Interviewer: What is the target?

Designer: A plasmid stabilization protein from unclassified Chloroflexota, possibly just one domain. The binder is a nanobody, numbered sequentially along its chain. Every structure and outcome here is predicted, not measured.

Interviewer: The target sequence is: MARAIRYHEQFRQDLDERVRWLARDRSPEQSESLQRELRAFIKRVTAFPGLGEEVEKIDTISYRVRLLGEPLPYLVWYSYDEADADGAVSLLMLLHEAQDRARFDPHRFDDE

The starting nanobody is: QVQLQESGGGLVQPGGSLRLSCSASGSDRPISVMGWYRQALGKQRELVANILTGGSANYIDSVKGRFTISRDNAKNMVYLQMNSLKPEDTAVYFCNALLVTFSRRIRANDYWGQGTQVTVSS

The two are predicted to dock like this:
Amino acid sequence: MARAIRYHEQFRQDLDERVRWLARDRSPEQSESLQRELRAFIKRVTAFPGLGEEVEKIDTISYRVRLLGEPLPYLVWYSYDEADADGAVSLLMLLHEAQDRARFDPHRFDDE
Amino acid sequence: QVQLQESGGGLVQPGGSLRLSCSASGSDRPISVMGWYRQALGKQRELVANILTGGSANYIDSVKGRFTISRDNAKNMVYLQMNSLKPEDTAVYFCNALLVTFSRRIRANDYWGQGTQVTVSS
Repeated sequence: MARAIRYHEQFRQDLDERVRWLARDRSPEQSESLQRELRAFIKRVTAFPGLGEEVEKIDTISYRVRLLGEPLPYLVWYSYDEADADGAVSLLMLLHEAQDRARFDPHRFDDE
Repeated sequence: QVQLQESGGGLVQPGGSLRLSCSASGSDRPISVMGWYRQALGKQRELVANILTGGSANYIDSVKGRFTISRDNAKNMVYLQMNSLKPEDTAVYFCNALLVTFSRRIRANDYWGQGTQVTVSS
């Protein structure tokens, strides 16, 4: 049974920024490849939410990370409620290993 | 707040081995993702390997089968065993730690060591 997807605002912002960066600073094909890999991941994780590795659990909510694709590795962070088989999978944030990790912005995810 | 200290770099001949170590201090919790990056002269910093709290490890293709990442969660240590070293592995190697907090606001903080030089040359 496939779960619904929910997109955290930070994930939407992360994806938009990465898509624009790739199209501007690399190539439109790399931007399209990221989007294709993400769609494939979404199809898998909605069927198998335990796909990624659990890095934190708060009550029944599992927080997980998955390395998306190679050679352009991205970390997709997501969560789901293990006690609710019909609950959505929430995509929380997207980090590009080489570029996003070179920046030191501790308030990146605190936007109000 | 988290401080990272690398050790184990040096000069080695092709085919040789080195073991890098990184200690993390200043964290009350296991770090979500720890890893090693490298930067060769004139090139961009690139991922080498990372390892998650549960032990899942990922490697770039050029080091698979030669490098092994491992971690000791109790000591907040991460290690990189580098075997069959090649001149193209010559770089400054940086330890990296990612701490993600899933509280009222999602926070992600990257911490970096100062780097340790690995030189593979005859």

Where does it sit?

Designer: Across target strands carrying hydrophobic V65, L75, W77 and M93, with acidic E53 and E56 nearby, and against the loop around target R101.

Interviewer: Going by predicted affinity, is a variant with L52→K, G54→L, L98→M and R105→Y worth synthesizing?

Designer: No, it is predicted to bind far worse, and no reliable pose emerges. In CDR2, L52 originally rests on target E53 and V65, and G54's backbone hydrogen-bonds to E53. Added charge and bulk may disrupt that, but the four changes are inseparable.

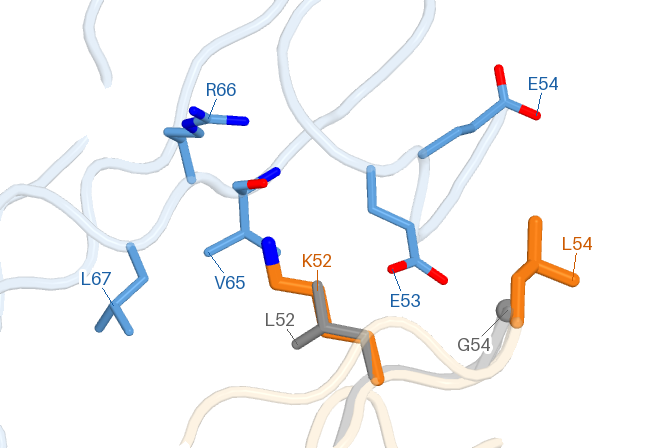
L52→K and G54→L overlaid on the earlier pose near target E53 and V65, with old side chains gray, new ones orange and target residues blue. Throughout, dashed lines are the polar contacts of just the one model drawn; the description keeps to bonds found in a majority of the models.

Interviewer: Tighter or looser after N50→M and D110→N?

Designer: Tighter, the predictions say, and this becomes the running best. In CDR2, methionine reaches target L75 and E97, plausibly suiting the greasy surface better than asparagine. In CDR3, N110 gives up a salt bridge to target R101. Neither change is tested alone.

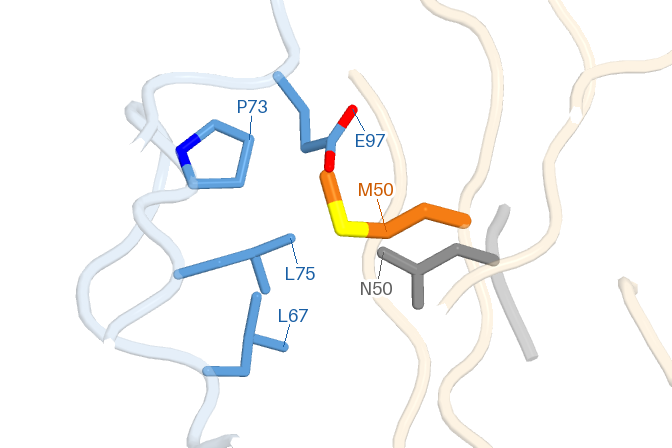
N50→M beside target L67, P73, L75 and E97.

Interviewer: Is V100→I with A108→F a downgrade?

Designer: Yes, a large predicted one. In CDR3, I100 keeps target W77 but loses M93, while F108 adds target F109 to its contacts. The larger side chains may crowd each other around M93.

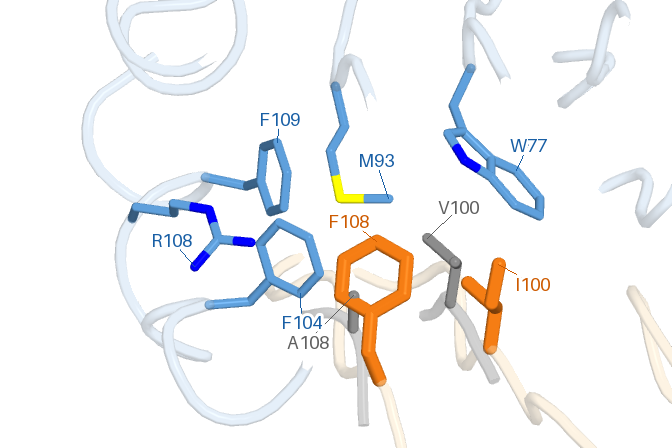
V100→I and A108→F near target W77, M93 and F109.

Interviewer: Is L52→F with I106→V worth making?

Designer: No, it is predicted to bind worse. F52 adds target L75 and V106 meets target M93, but the backbones of binder T53 and S56 lose their hydrogen bonds to target E53. The ring may displace CDR2.

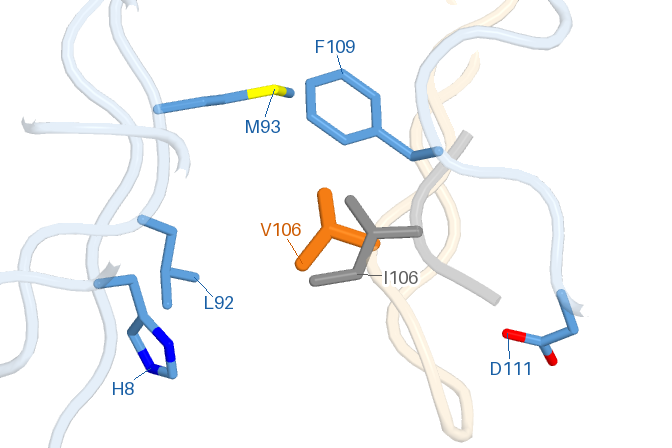
I106→V near target L92 and M93.

Interviewer: Tighter or looser with L52→V alone?

Designer: Looser, in the model. Valine still touches target E53 and V65, but binder T53 loses its hydrogen bond to E53. Leucine's shape seems to position this loop better.

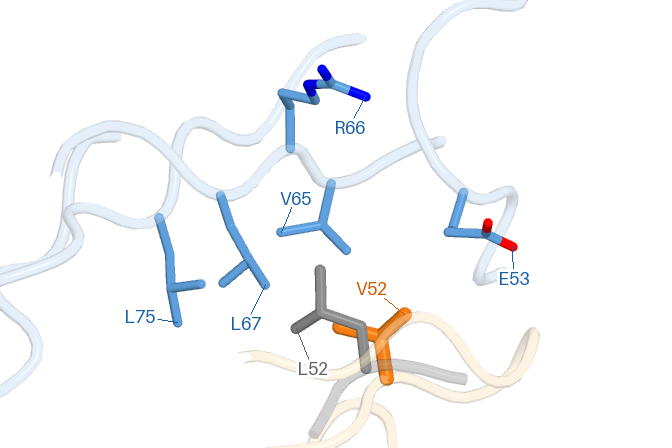
L52→V beside target E53 and V65.

Interviewer: Are V100→Y, F102→Y, S103→H and N110→Y together a step down?

Designer: Yes, a steep predicted one, with no trustworthy pose. In the running best, V100 and F102 both lie against target W77, where tyrosines may be too large or polar.

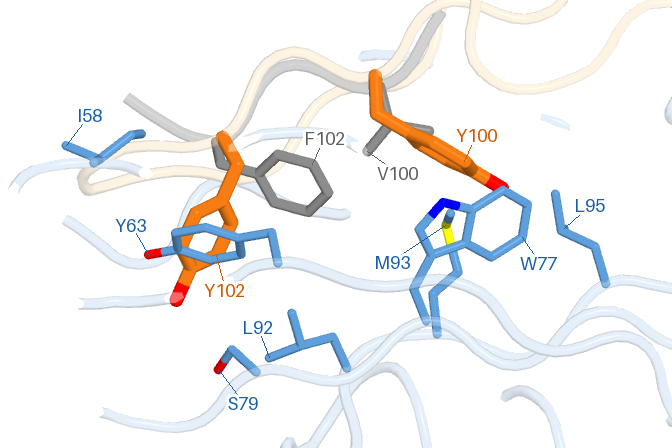
V100→Y and F102→Y overlaid on the earlier pose near target Y63, W77 and M93.

Interviewer: Would you synthesize S32→R, S56→R, N58→V and R104→P?

Designer: Probably not; predicted binding looks unchanged, so the running best stays. The pose shifts, and R32 in CDR1 gains a salt bridge to target E56, but binder positions 53 and 56 lose hydrogen bonds to target E53. These may cancel.

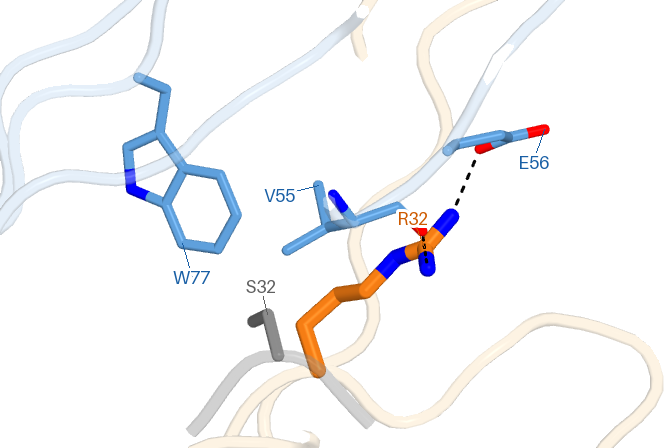
S32→R beside target V55, E56 and W77.

Interviewer: Tighter or looser after V33→S, L52→N, V100→D and A108→V?

Designer: Predicted far looser, without a dependable pose. The first three put polar groups where the binder covers target L75, V65 and W77, and burying those is usually costly.

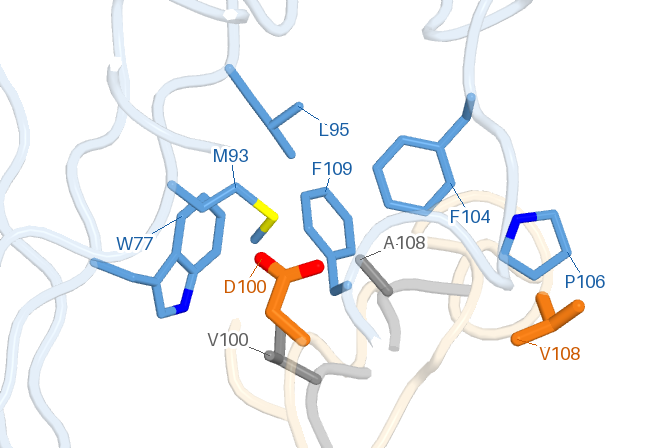
V100→D and A108→V overlaid on the earlier pose near target W77, M93 and F104.

Interviewer: Is S32→N a downgrade?

Designer: No, a large predicted upgrade, and the new running best. Like serine, asparagine touches target V55, so its own contacts explain little. The pose shifts: binder L47, L52 and F102 gain target P73, L67 and V55 respectively, while S56 releases target E53. Better overall seating may be the reason.

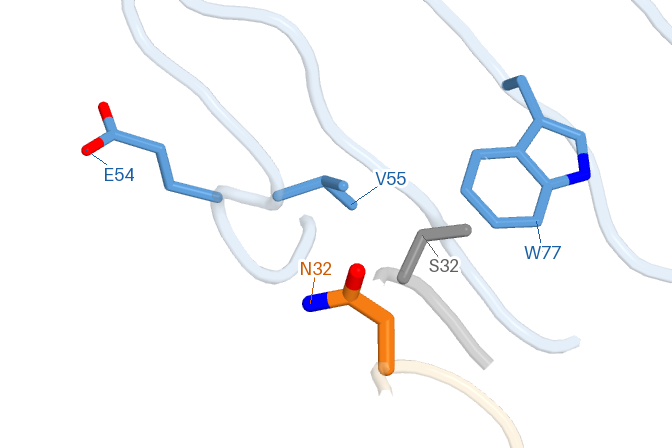
S32→N near target E54, V55 and W77.

Interviewer: Is S103→R worth making?

Designer: No, its computed binding is weaker. Serine in CDR3 grazes target I58, and arginine merely brushes I58 and E56, forming no salt bridge. That doesn't explain the loss.

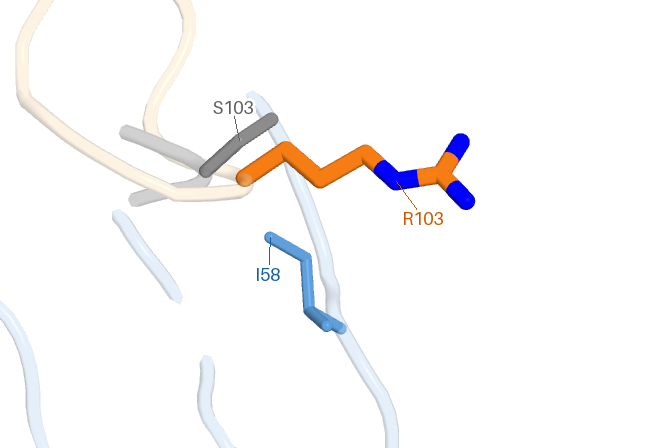
S103→R near target I58, with the old binder overlaid on the new pose.

Interviewer: Tighter or looser after A108→T?

Designer: Looser, by prediction. Alanine lies against target R101, sharing a backbone hydrogen bond. Threonine meets target M93 instead, the pose shifts, and framework Y37 loses its hydrogen bond to target A98. A branched side chain may not fit.

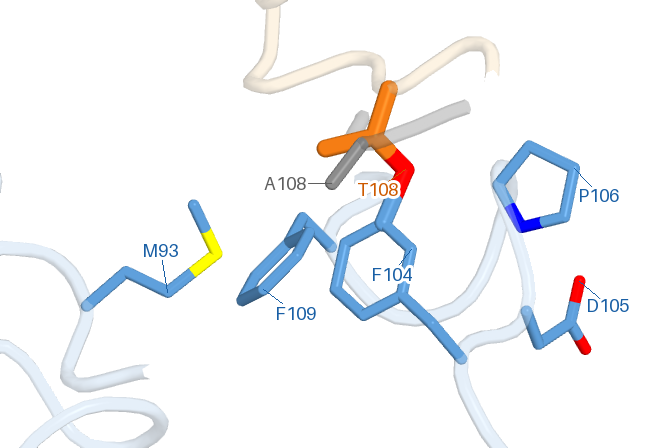
A108→T near target M93 and F104, with the old binder overlaid on the new pose.

Interviewer: Are V33→L, V100→Y, F102→Y and A108→G a downgrade?

Designer: Yes, a large predicted one, with no convincing pose. Three changes enlarge residues touching target W77, so crowding is plausible, though none is isolated.

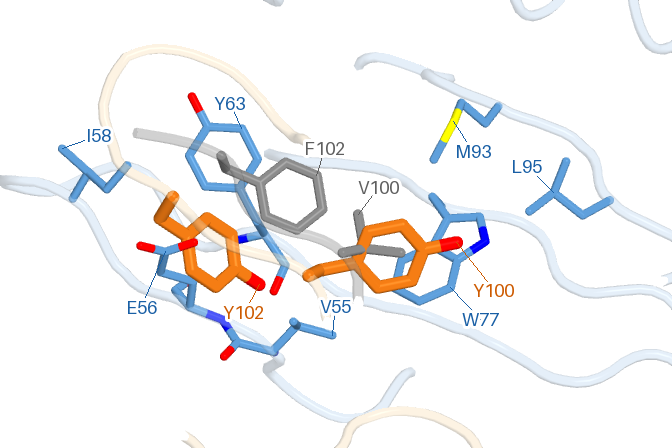
V100→Y and F102→Y overlaid on the earlier pose near target V55, Y63 and W77.

Interviewer: Do T53→K, N58→A, S103→R and R105→G merit synthesis?

Designer: Yes, this variant is predicted to bind tighter, and it becomes the running best. Binder R103 now forms a salt bridge with target E56, and A58 keeps target L67 and P73. K53 loses the hydrogen bond to target E53, and G105 largely releases target F104. Since S103→R alone fares worse, context may matter; glycine might let CDR3 adjust.

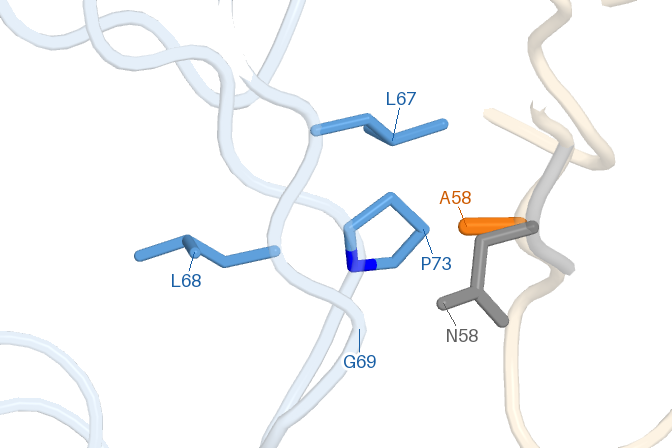
N58→A beside target L67, G69 and P73.

Interviewer: Tighter or looser with V33→M, L98→V, R107→E and N109→H?

Designer: Much looser, the model says, despite a salt bridge from binder E107 to target R103. M33 keeps target L75 and W77, but V98 loses leucine's light touch on them, perhaps leaving a gap.

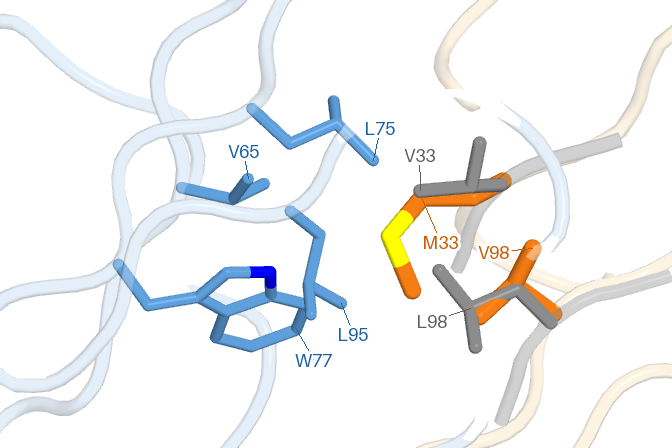
V33→M and L98→V near target L75, W77 and L95.

Interviewer: Is L52→F with N96→D a downgrade?

Designer: Yes, a large predicted one. D96 in CDR3 gains a salt bridge to target R101, but the pose shifts. F52 trades target E53 for L75, which binder V33 loses, suggesting the ring displaces its neighbor.

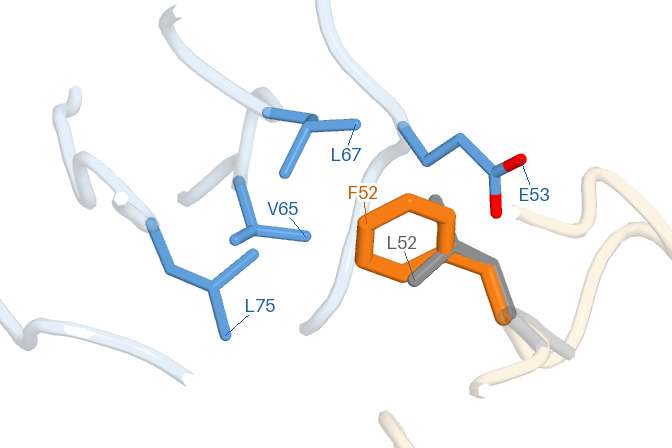
L52→F near target E53, V65 and L75, with the old binder overlaid on the new pose.

Interviewer: Is L98→N worth synthesizing?

Designer: No, it is expected to bind far worse, and no reliable pose remains. This CDR3 leucine only skims target L75, W77 and L95, yet it may fill hydrophobic space or support the loop in a way asparagine cannot.

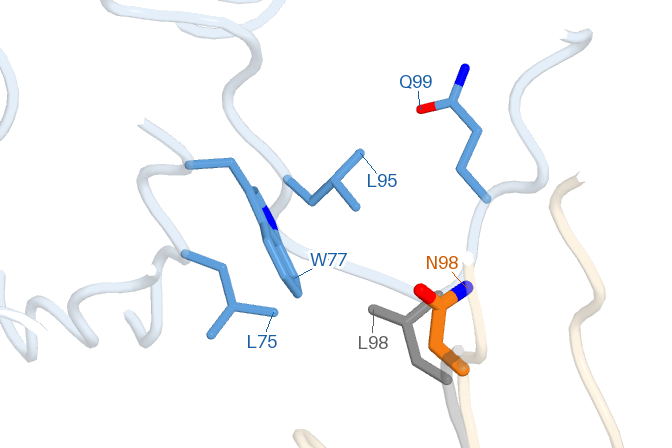
L98→N overlaid on the earlier pose near target L75, W77 and L95.

Interviewer: Tighter or looser after G55→E and F102→L?

Designer: Looser, as computed. L102 loses phenylalanine's contact with target W77 and its backbone hydrogen bond to target E56. Binder E55 also brings negative charge near target E53, which L52 releases. Either change could be responsible.

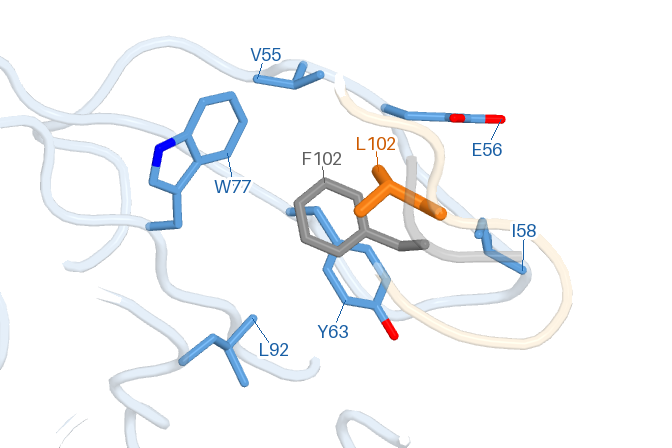
F102→L near target V55, E56, Y63 and W77.

Interviewer: Are A58→S and L98→S a step down?

Designer: Yes, a large predicted one. The pose is different: S58 leaves target L67 and P73 for F48, and S98 only grazes target R66. Two polar replacements probably make the hydrophobic site less attractive.

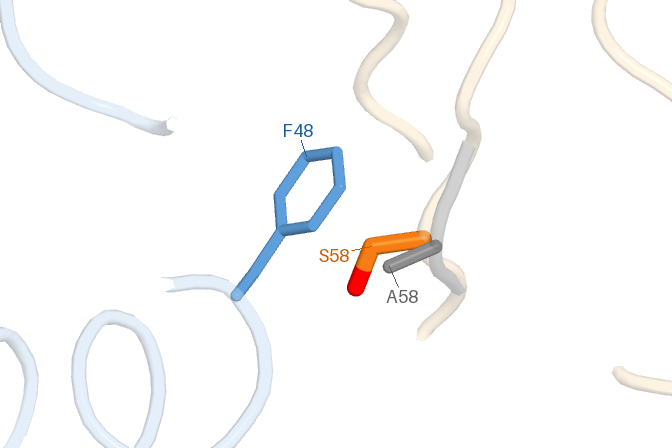
A58→S near target F48, with the old binder overlaid on the new pose.

Interviewer: Which design is best overall?

Designer: The one carrying S32→N, N50→M, T53→K, N58→A, S103→R, R105→G and D110→N, predicted to bind far better than the start, with a confident interface.

Its sequence is: QVQLQESGGGLVQPGGSLRLSCSASGSDRPINVMGWYRQALGKQRELVAMILKGGSAAYIDSVKGRFTISRDNAKNMVYLQMNSLKPEDTAVYFCNALLVTFRRGIRANNYWGQGTQVTVSS

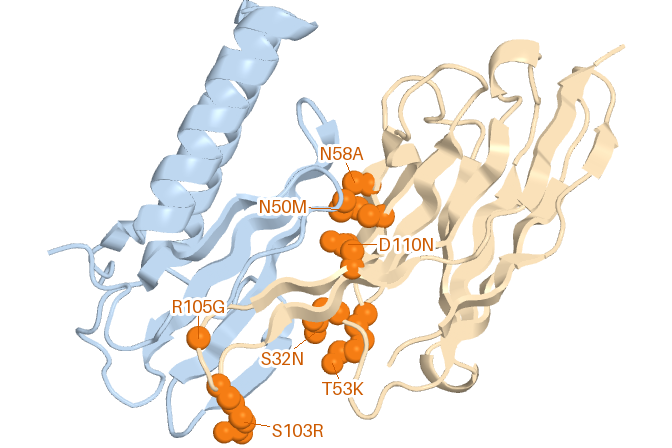
The whole final complex, with the target pale blue, the binder pale orange and side chains that differ from the start as orange spheres.

Interviewer: What does this target want from a binder?

Designer: The predictions favor closely fitted hydrophobic side chains over its strands: binder V33, V100 and F102 around target W77, and M50, L52 and A58 around target L67. They favor leucine at binder 98 despite its light contact, asparagine at 32 and a small alanine at 108.

Polar contacts line the edges: binder G54 to target E53, R103 to target E56, framework K64 to target E70, and Y37, A108 and N110 to the target loop from A98 to R101.

The predictions disfavor resizing binder L52, and combinations that put bulk or polar groups against target W77. A new salt bridge does not guarantee higher predicted affinity, especially when the surrounding packing suffers.